The target is a PhoU-like protein from Mycobacteroides, a member of a family associated with the regulation of phosphate transport. The site is largely helical. At one end lies a hydrophobic patch of methionine, leucine, alanine and aromatic side chains, which gives way to a polar stretch rich in arginine.

Target sequence: MCGRAADMCTAATALLLGNQSESAATLHTSLRAVSKAGRSISDHAFSLLALQAPVASELRAVVATIHIVGNIDRMAGLAANVGRMALRESPRVTLPGDVRDLVVEMSLAAGYSAQNARCAIERGDPLFARQMEQEDGRMNILHRELFEVVMRPRWPHGCAAAADLVLIGRFYERFADHAVDIARQIYFQATGDHMAPQPQIALIG

Starting binder sequence: MDIEEEIESLMKEMRELIREFHREHAGGEGSSEELEEAFELLRKIQDKIIDLFDELREEEDEEDDDDDR

Computed backbone of the complex, before any changes:
């Protein structure tokens, strides 16, 4: 599921960049596949809770699975939203040269966050999950930079382009946030403790 | 109003807020406080739009499940 969300993010960004080889039907099919898989996994997890009364680490694993599936489903939806914006007929989103590199960097950061979340799921390693959260500053920096560019007093591309770009930027930012939430669930599954974002912010501060 | 109309209304609201910000700062002088206020206001609207896209997706999934013929 998580690797498919990363592939959807890449495909949606290719549509924004004008690559006509991607299609709305492909993104819609991928989104449905993620939704169906997530419902199946979540239903199975609820059956385990109801029928087997798991305790301790088994309970944490089932609870983490439900939350992880939910985060992946939201990541897929956000990637599809980027594609939906790219395919709007009127007006079509335009990526001016001065913001194109920022959007590409945000897409790469989002894809990287999804691949790291996949690795965290596969490893179940609380140290890797902690490191992933500590390194999650880049998307927030990129999103803020995009916002500052489009809001500058002499933005030359009109308010419609600016509104589209900040909305797309929010989709990428939320996508990465859900990837970090997966890391929090892996940390909880492994340790029984919640991974608080405050301690790293205070140390770096 | 249907979900798609609500989304378009919120996108129009974003465009108007950005237009007003650009107009007020056309002289090139902006404060970081005004920029931060705009960031937070637009963020709230963006989050509502995301919620509405989620609702629209849920309706589409229900329709696809019903088209099982």
């Amino acid at each position: 599921m998580c690797g498919r969300a990363a592939d959807m993010c890449t495909a949606a960004t290719a549509l924004l960049l004008g690559n006509q080889s991607e299609s709305a039907a492909t993104l819609h099919t991928s989104l449905r596949a993620v939704s169906k898989a997530g419902r199946s996994i979540s239903d199975h997890a609820f059956s385990l809770l109801a029928l087997q009364a798991p305790v301790a680490s088994e309970l944490r694993a089932v609870v983490a699975t439900i939350h992880i599936v939910g985060n992946i489903d939201r990541m897929a939806g956000l990637a599809a939203n980027v594609g939906r914006m790219a395919l709007r007929e009127s007006p079509r989103v335009t990526l001016p040269g001065d913001v194109r590199d920022l959007v590409v960097e945000m897409s790469l950061a989002a894809g990287y966050s999804a691949q790291n979340a996949r690795c965290a799921i596969e490893r179940g390693d609380p140290l890797f999950a902690r490191q992933m959260e500590q390194e999650d500053g880049r998307m927030n920096i990129l999103h803020r930079e995009l916002f500052e560019v489009v809001m500058r007093p002499r933005w030359p591309h009109g308010c419609a382009a600016a509104a589209d770009l900040v909305l797309i930027g929010r989709f990428y930012e939320r996508f990465a946030d859900h990837a970090v939430d997966i890391a929090r669930q892996i940390y909880f599954q492994a340790t029984g403790d919640h991974m608080a974002p405050q301690p790293q912010i205070a140390l770096i501060g | 109003m249907d979900i798609e109309e609500e989304i378009e209304s919120l996108m129009k609201e974003m465009r108007e807020l950005i237009r007003e910000f650009h107009r007020e700062h056309a002289g090139g002088e902006g404060s970081s406080e005004e920029l931060e206020e705009a960031f937070e206001l637009l963020r709230k609207i963006q989050d509502k739009i995301i919620d509405l896209f989620d609702e629209l997706r849920e309706e589409e999934d229900e329709e696809d499940d019903d088209d099982d013929r």

The binder is a 69-residue miniprotein with two helices joined by a loop. Helix 1 lies against the target from V150 to L167, while helix 2 runs from the target's F147, past R170 and N81, to R32. All structures and binding effects described here are predicted by computation, and none has been measured. The starting design is the current lead until a variant improves on it.

The first trial, H25→A/F39→L/F53→Q/D61→H, is predicted to be harmless, and the lead stays. In helix 2, leucine at 39 keeps the target's F147 but lets go of H143. Glutamine at 53 gives up contact with the target's R84 and F171 and hydrogen-bonds to N81, a trade that may roughly balance. The binder's A25, late in helix 1, settles against the target's P153, while its H61 stays peripheral.

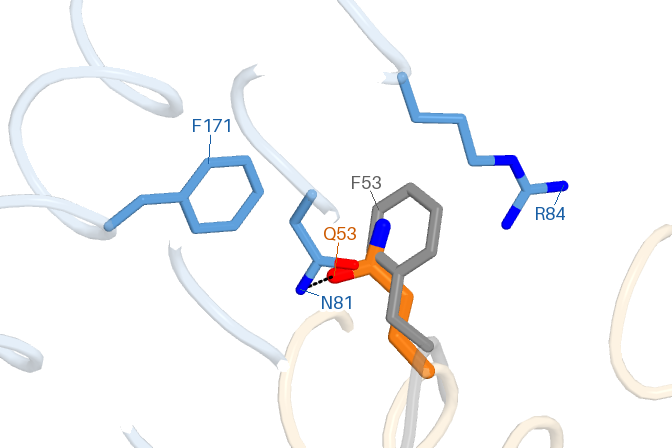
F53→Q beside the target's N81, R84 and F171, with the old side chain gray, the new one orange and target residues blue. In every panel, a dashed line is a polar contact in that particular model; the text follows the consensus of the predictions, so the two can differ.

The prediction for M11→F/M14→F/F39→E/I49→A is that it is very harmful. The new helix 1 rings touch more of the target, F11 adding M85 and R88, and F14 adding V166 and L167. In helix 2, however, A49 nearly loses the target's L167, and E39 puts a charge against its F147. The binder's R57 also loses its bonds to the target's D73. Crowding, a cavity or a poorly solvated charge could each be responsible.

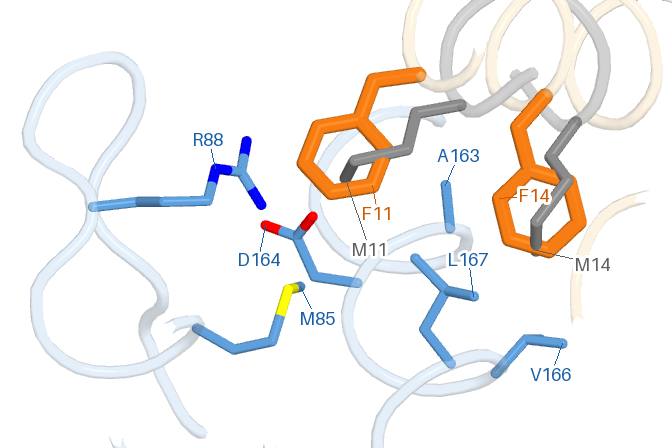
M11→F/M14→F with the target's M85, R88, A163, V166 and L167.

Farther along helix 2, R57→L/E60→K is predicted to be harmful. The arginine forms a salt bridge with the target's D73 and hydrogen-bonds to S35, whereas leucine only rests against L31 and G77. Lysine at 60 replaces a salt bridge to the target's R84 with a like charge beside it. Both plausibly weaken the electrostatic match.

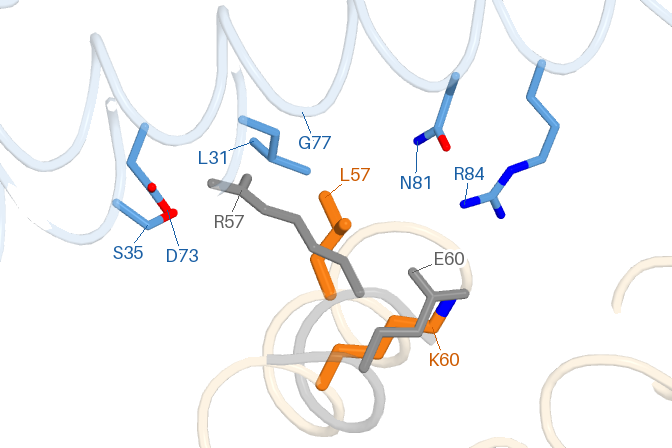
R57→L/E60→K with the target's L31, S35, D73, G77 and R84.

A26→Y/R57→Y comes out as harmless in the prediction and does not displace the lead. The binder's Y26, in the loop, only grazes the target. Y57 loses the D73 salt bridge, as leucine did, but spreads over the target's L31, G77, A80 and R84 and hydrogen-bonds to N81. That salt bridge therefore seems replaceable when the new side chain offers enough in return.

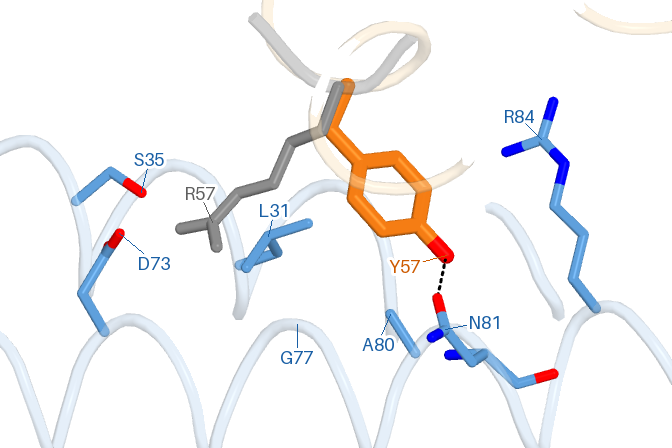
R57→Y among the target's L31, D73, G77, A80, N81 and R84.

A26→Q/Q46→F is predicted to be severely harmful. Glutamine at 26 merely brushes the target's P153, and this position has just tolerated tyrosine, so suspicion falls on 46, in the middle of helix 2. Phenylalanine there keeps the target's L167 and R170 and adds V166. No lost contact explains the result, but a rigid ring may be too bulky where the helix runs close to the target.

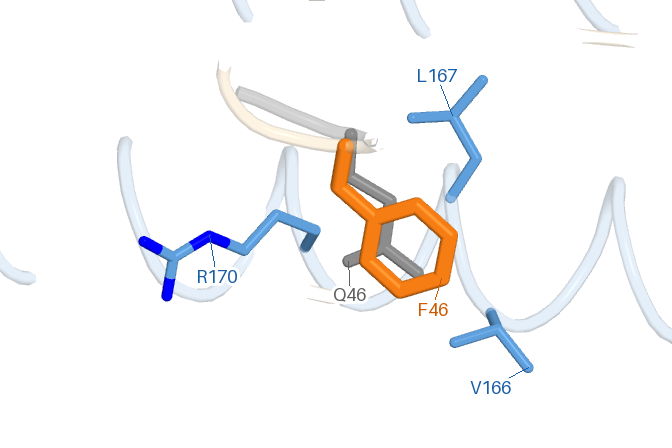
Q46→F against the target's V166, L167 and R170.

With Q46→A/F53→Q, the predicted effect is harmless, and the lead is unchanged. Alanine at 46 releases the target's L167 but still touches R170, and Q53 again hydrogen-bonds to the target's N81. Position 46 appears to accept a smaller side chain much more readily than a larger one.

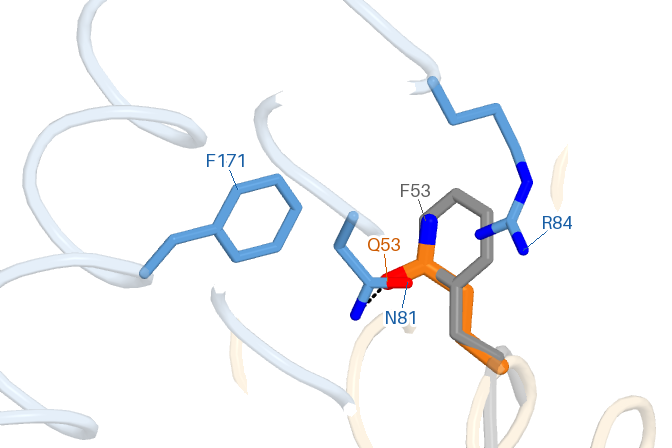
F53→Q with the target's N81, R84 and F171.

G30→P/E36→Q/R43→M/D54→H is predicted to be helpful and becomes the current lead. In helix 2, R43 bridges to the target's E173 but also sits close to the positive R170, and methionine keeps the R170 contact without that repulsion. Proline at 30 meets the target's P153 and may stiffen the loop. Q36 turns a salt bridge with the target's R144 into a hydrogen bond, and H54 lies against the target's R74 where aspartate paired with it. The gain belongs to the set, since no mutation is tested alone.

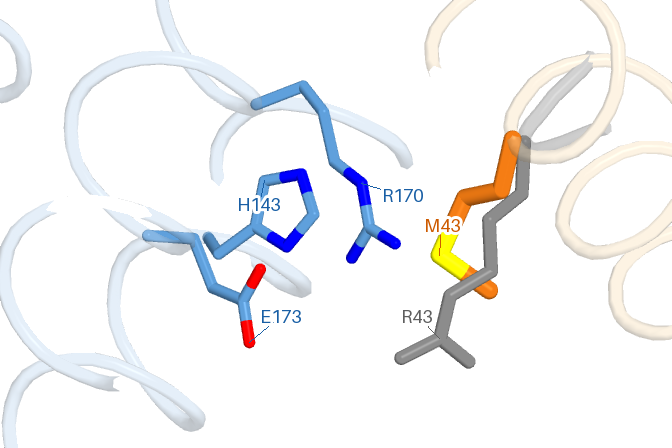
R43→M near the target's H143, R170 and E173.

Built on this new lead, H22→Y/D47→Y is predicted to be very harmful. The model cannot place the variant reliably, so its contacts cannot be read. In the lead, H22 of helix 1 hydrogen-bonds to the backbone of the target's V150 and nestles against M151 and W155, while D47 of helix 2 pairs with the target's R170 and R174. Tyrosine may be too large at either position.

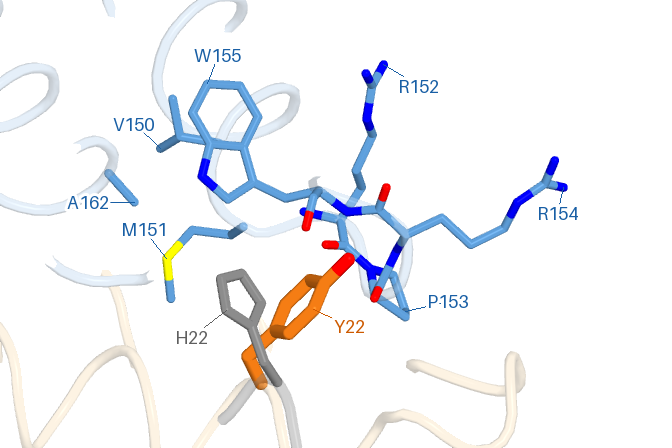
H22→Y, laid onto the earlier design's pose, with the target's V150, M151, P153 and W155.

The next trial, M11→A/R19→K/F21→L/E60→D, is harmful by prediction. In helix 1, K19 and L21 keep their partners, the target's C159 and M151, but A11 no longer reaches L167. On helix 2, D60 loses the salt bridge to the target's R84. Aspartate keeps the charge of glutamate but is a carbon shorter, so lost reach at 11 and 60 is a reasonable explanation.

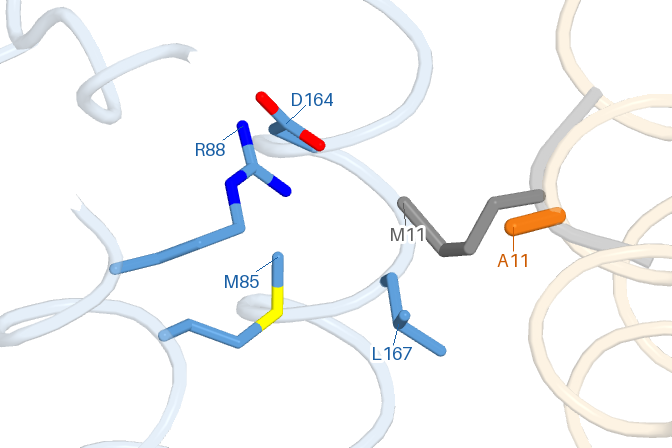
M11→A with the target's M85, R88, D164 and L167.

D47→A/L56→K, both in helix 2, is predicted to be harmless, leaving the lead in place. Alanine at 47 abandons the salt bridges to the target's R170 and R174, and position 56 goes from skimming the target's R84 to no steady contact. Those bridges look important but seem to contribute little, perhaps because water competes for them. Their loss alone is thus unlikely to explain the H22→Y/D47→Y result.

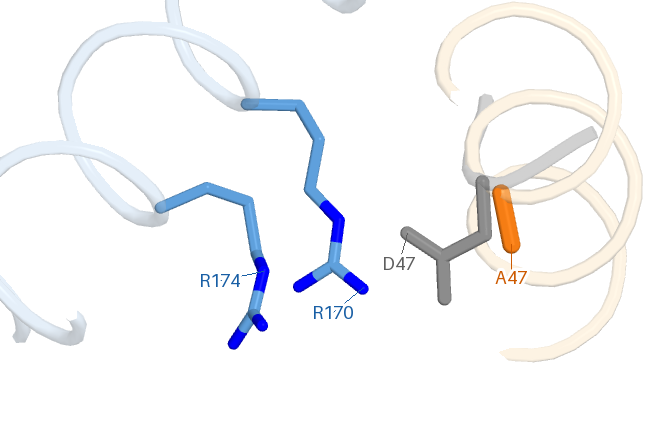
D47→A beside the target's R170 and R174.

G28→P/F39→M is also expected to be harmless and is not carried forward. The binder's loop residue 28 hardly engages the target in either form. Methionine at 39 loses the target's H143 but stays on R144 and F147. Together with the earlier leucine, this suggests that 39 needs a sizeable hydrophobic side chain, though not necessarily a ring.

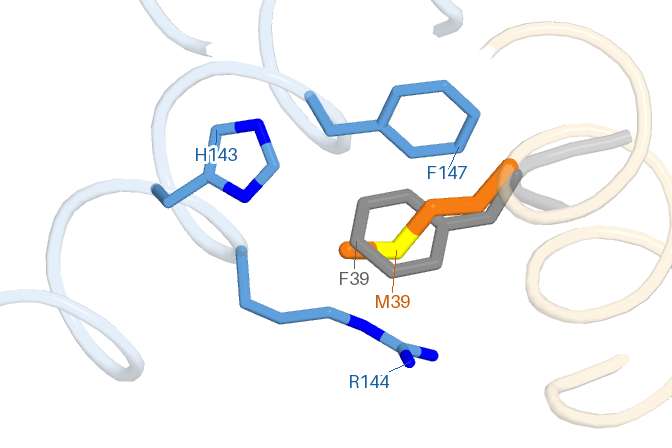
F39→M with the target's H143, R144 and F147.

For M11→Y/R19→H/D47→N/R57→E, the predicted effect is harmful. Y11 adds the target's M85 and a hydrogen bond to R88, H19 keeps the target's C159, and N47 hydrogen-bonds to the target's R170. E57 retains the target's L31 but loses the bonds to D73, whose charge it now shares. Unlike tyrosine, it gains nothing in exchange, making it a likely culprit, although a ring at 11 has again appeared in a poorer design.

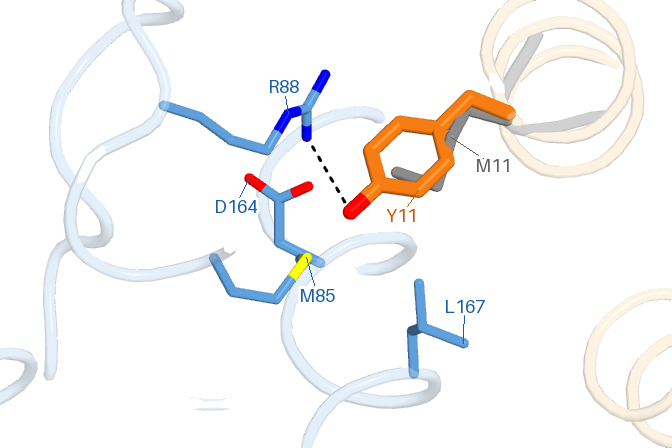
M11→Y among the target's M85, R88, D164 and L167.

Within helix 2, A38→P/I50→A is predicted to be harmful. Isoleucine at 50 fits against the target's L78, F171 and R174, a space that alanine leaves mostly empty. P38 makes fuller contact with the target's F147 and M151, but proline lacks the backbone NH that a helix uses for hydrogen bonding. The binder's H54 and R57 also lose their hold on the target's R74 and D73. A cavity, a distorted helix or both could account for this.

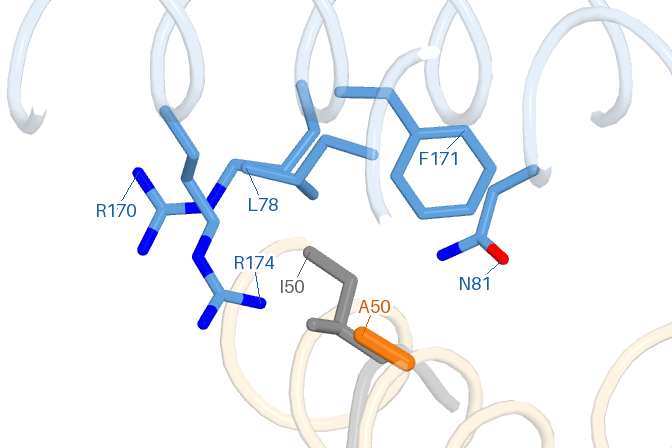
I50→A with the target's L78, N81, F171 and R174.

Q46→A/D64→E is predicted to be helpful, and it takes over as the current lead. Near the end of helix 2, the longer glutamate keeps the salt bridge to the target's R32 and hydrogen-bonds to H28, which aspartate does not do in the previous lead. Alanine at 46 withdraws from the target's V166 and L167, and the binder's M14 now contacts both. The smaller residue may let helix 1 settle closer, though it brought no gain when paired with F53→Q, so the credit cannot be divided.

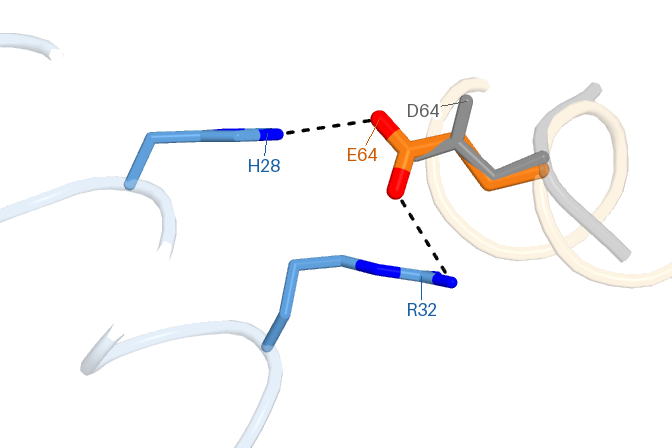
D64→E with the target's H28 and R32.

The conservative pair R19→K/D61→E is predicted to be harmless, so the current lead stands. K19 still lies against the target's C159. On helix 2, E61 keeps a hydrogen bond to the target's S35 and touches R32, but without the salt bridge that aspartate makes. Extra length seems to offer nothing here.

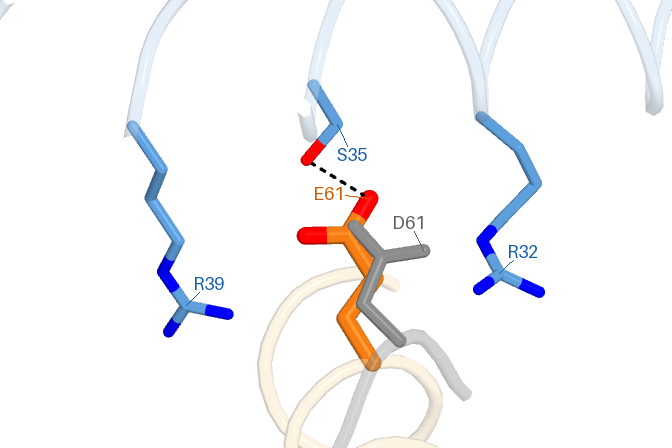
D61→E near the target's R32, S35 and R39.

H22→N/L35→G/I50→N/L56→W is expected to be strongly harmful. N22 loses the hydrogen bond to the target's V150 and the snug fit against M151 and W155. N50 hydrogen-bonds to the target's N81 but leaves L78, putting a polar amide in a hydrophobic spot. The binder's positions 35 and 56 remain marginal contacts, though glycine may loosen helix 2. The result fits the earlier hints that H22 and I50 matter, without isolating either.

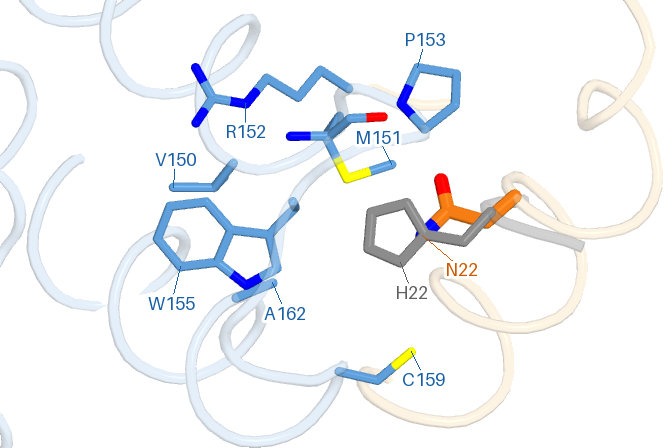
H22→N with the target's V150, M151, R152, W155 and C159.

The prediction for H25→I/L35→W/Q36→V/A46→Y is that it is very harmful. Most of the new side chains gain contacts: I25 with the target's P153, W35 with its F147, E148 and M151, and Y46 with its A163, V166 and L167. V36 loses the target's L203. Meanwhile the binder's M11 comes away from the target's M85 and R88, and its M14 from V166. As with phenylalanine, a ring at 46 may crowd the interface, here at the expense of helix 1.

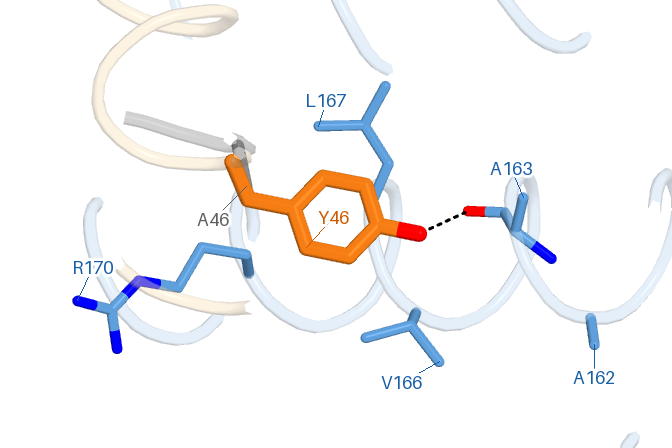
A46→Y against the target's A163, V166, L167 and R170.

The best design overall carries G30→P/E36→Q/R43→M/Q46→A/D54→H/D64→E. It is predicted to bind better than the starting design, and its interface is modelled with confidence.

Final binder sequence: MDIEEEIESLMKEMRELIREFHREHAGGEPSSEELQEAFELLMKIADKIIDLFHELREEEDEEEDDDDR

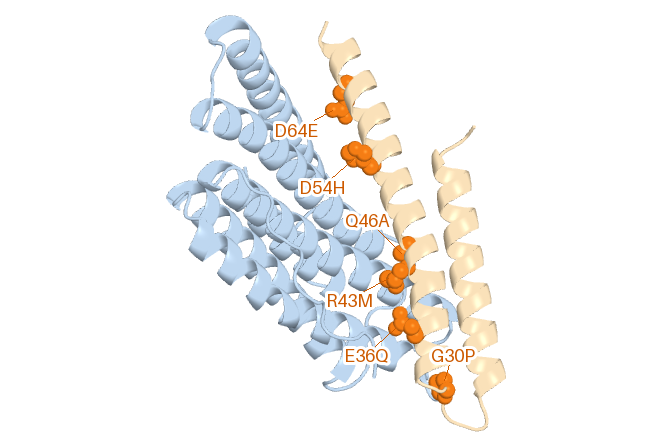
The final complex, with the target pale blue, the binder pale orange and the side chains that differ from the start as orange spheres.

The predictions favor a binder that covers the target's hydrophobic surface without overfilling it. On helix 1, that means flexible methionines at 11 and 14 over the target's L167, with I18 and F21 against M151 and histidine at 22 reaching the backbone of V150. On helix 2, it means phenylalanine, leucine or methionine at 39 over the target's F147, isoleucine at 49 and 50 against L167, L78 and F171, and a small residue at 46. An uncharged side chain at 43 appears to suit the target's R170, and proline at 30 meets its P153.

At the polar end, the predictions favor arginine at 57 for the target's D73, with tyrosine as an alternative, and glutamates at 60 and 64 long enough to reach the target's R84 and H28. The binder's D61, D65 and D68 complement the basic patch of R32, K36 and R39 on the target, while its positions 19, 47 and 53 are more forgiving. Because mutations come in groups, these assignments are inferences. The changes to avoid are those found in designs with poorer predicted binding: aromatic rings at 46 or 11, replacement of H22, a small or polar residue at 50, charges placed against hydrophobic surface or a like charge, and proline or glycine within helix 2.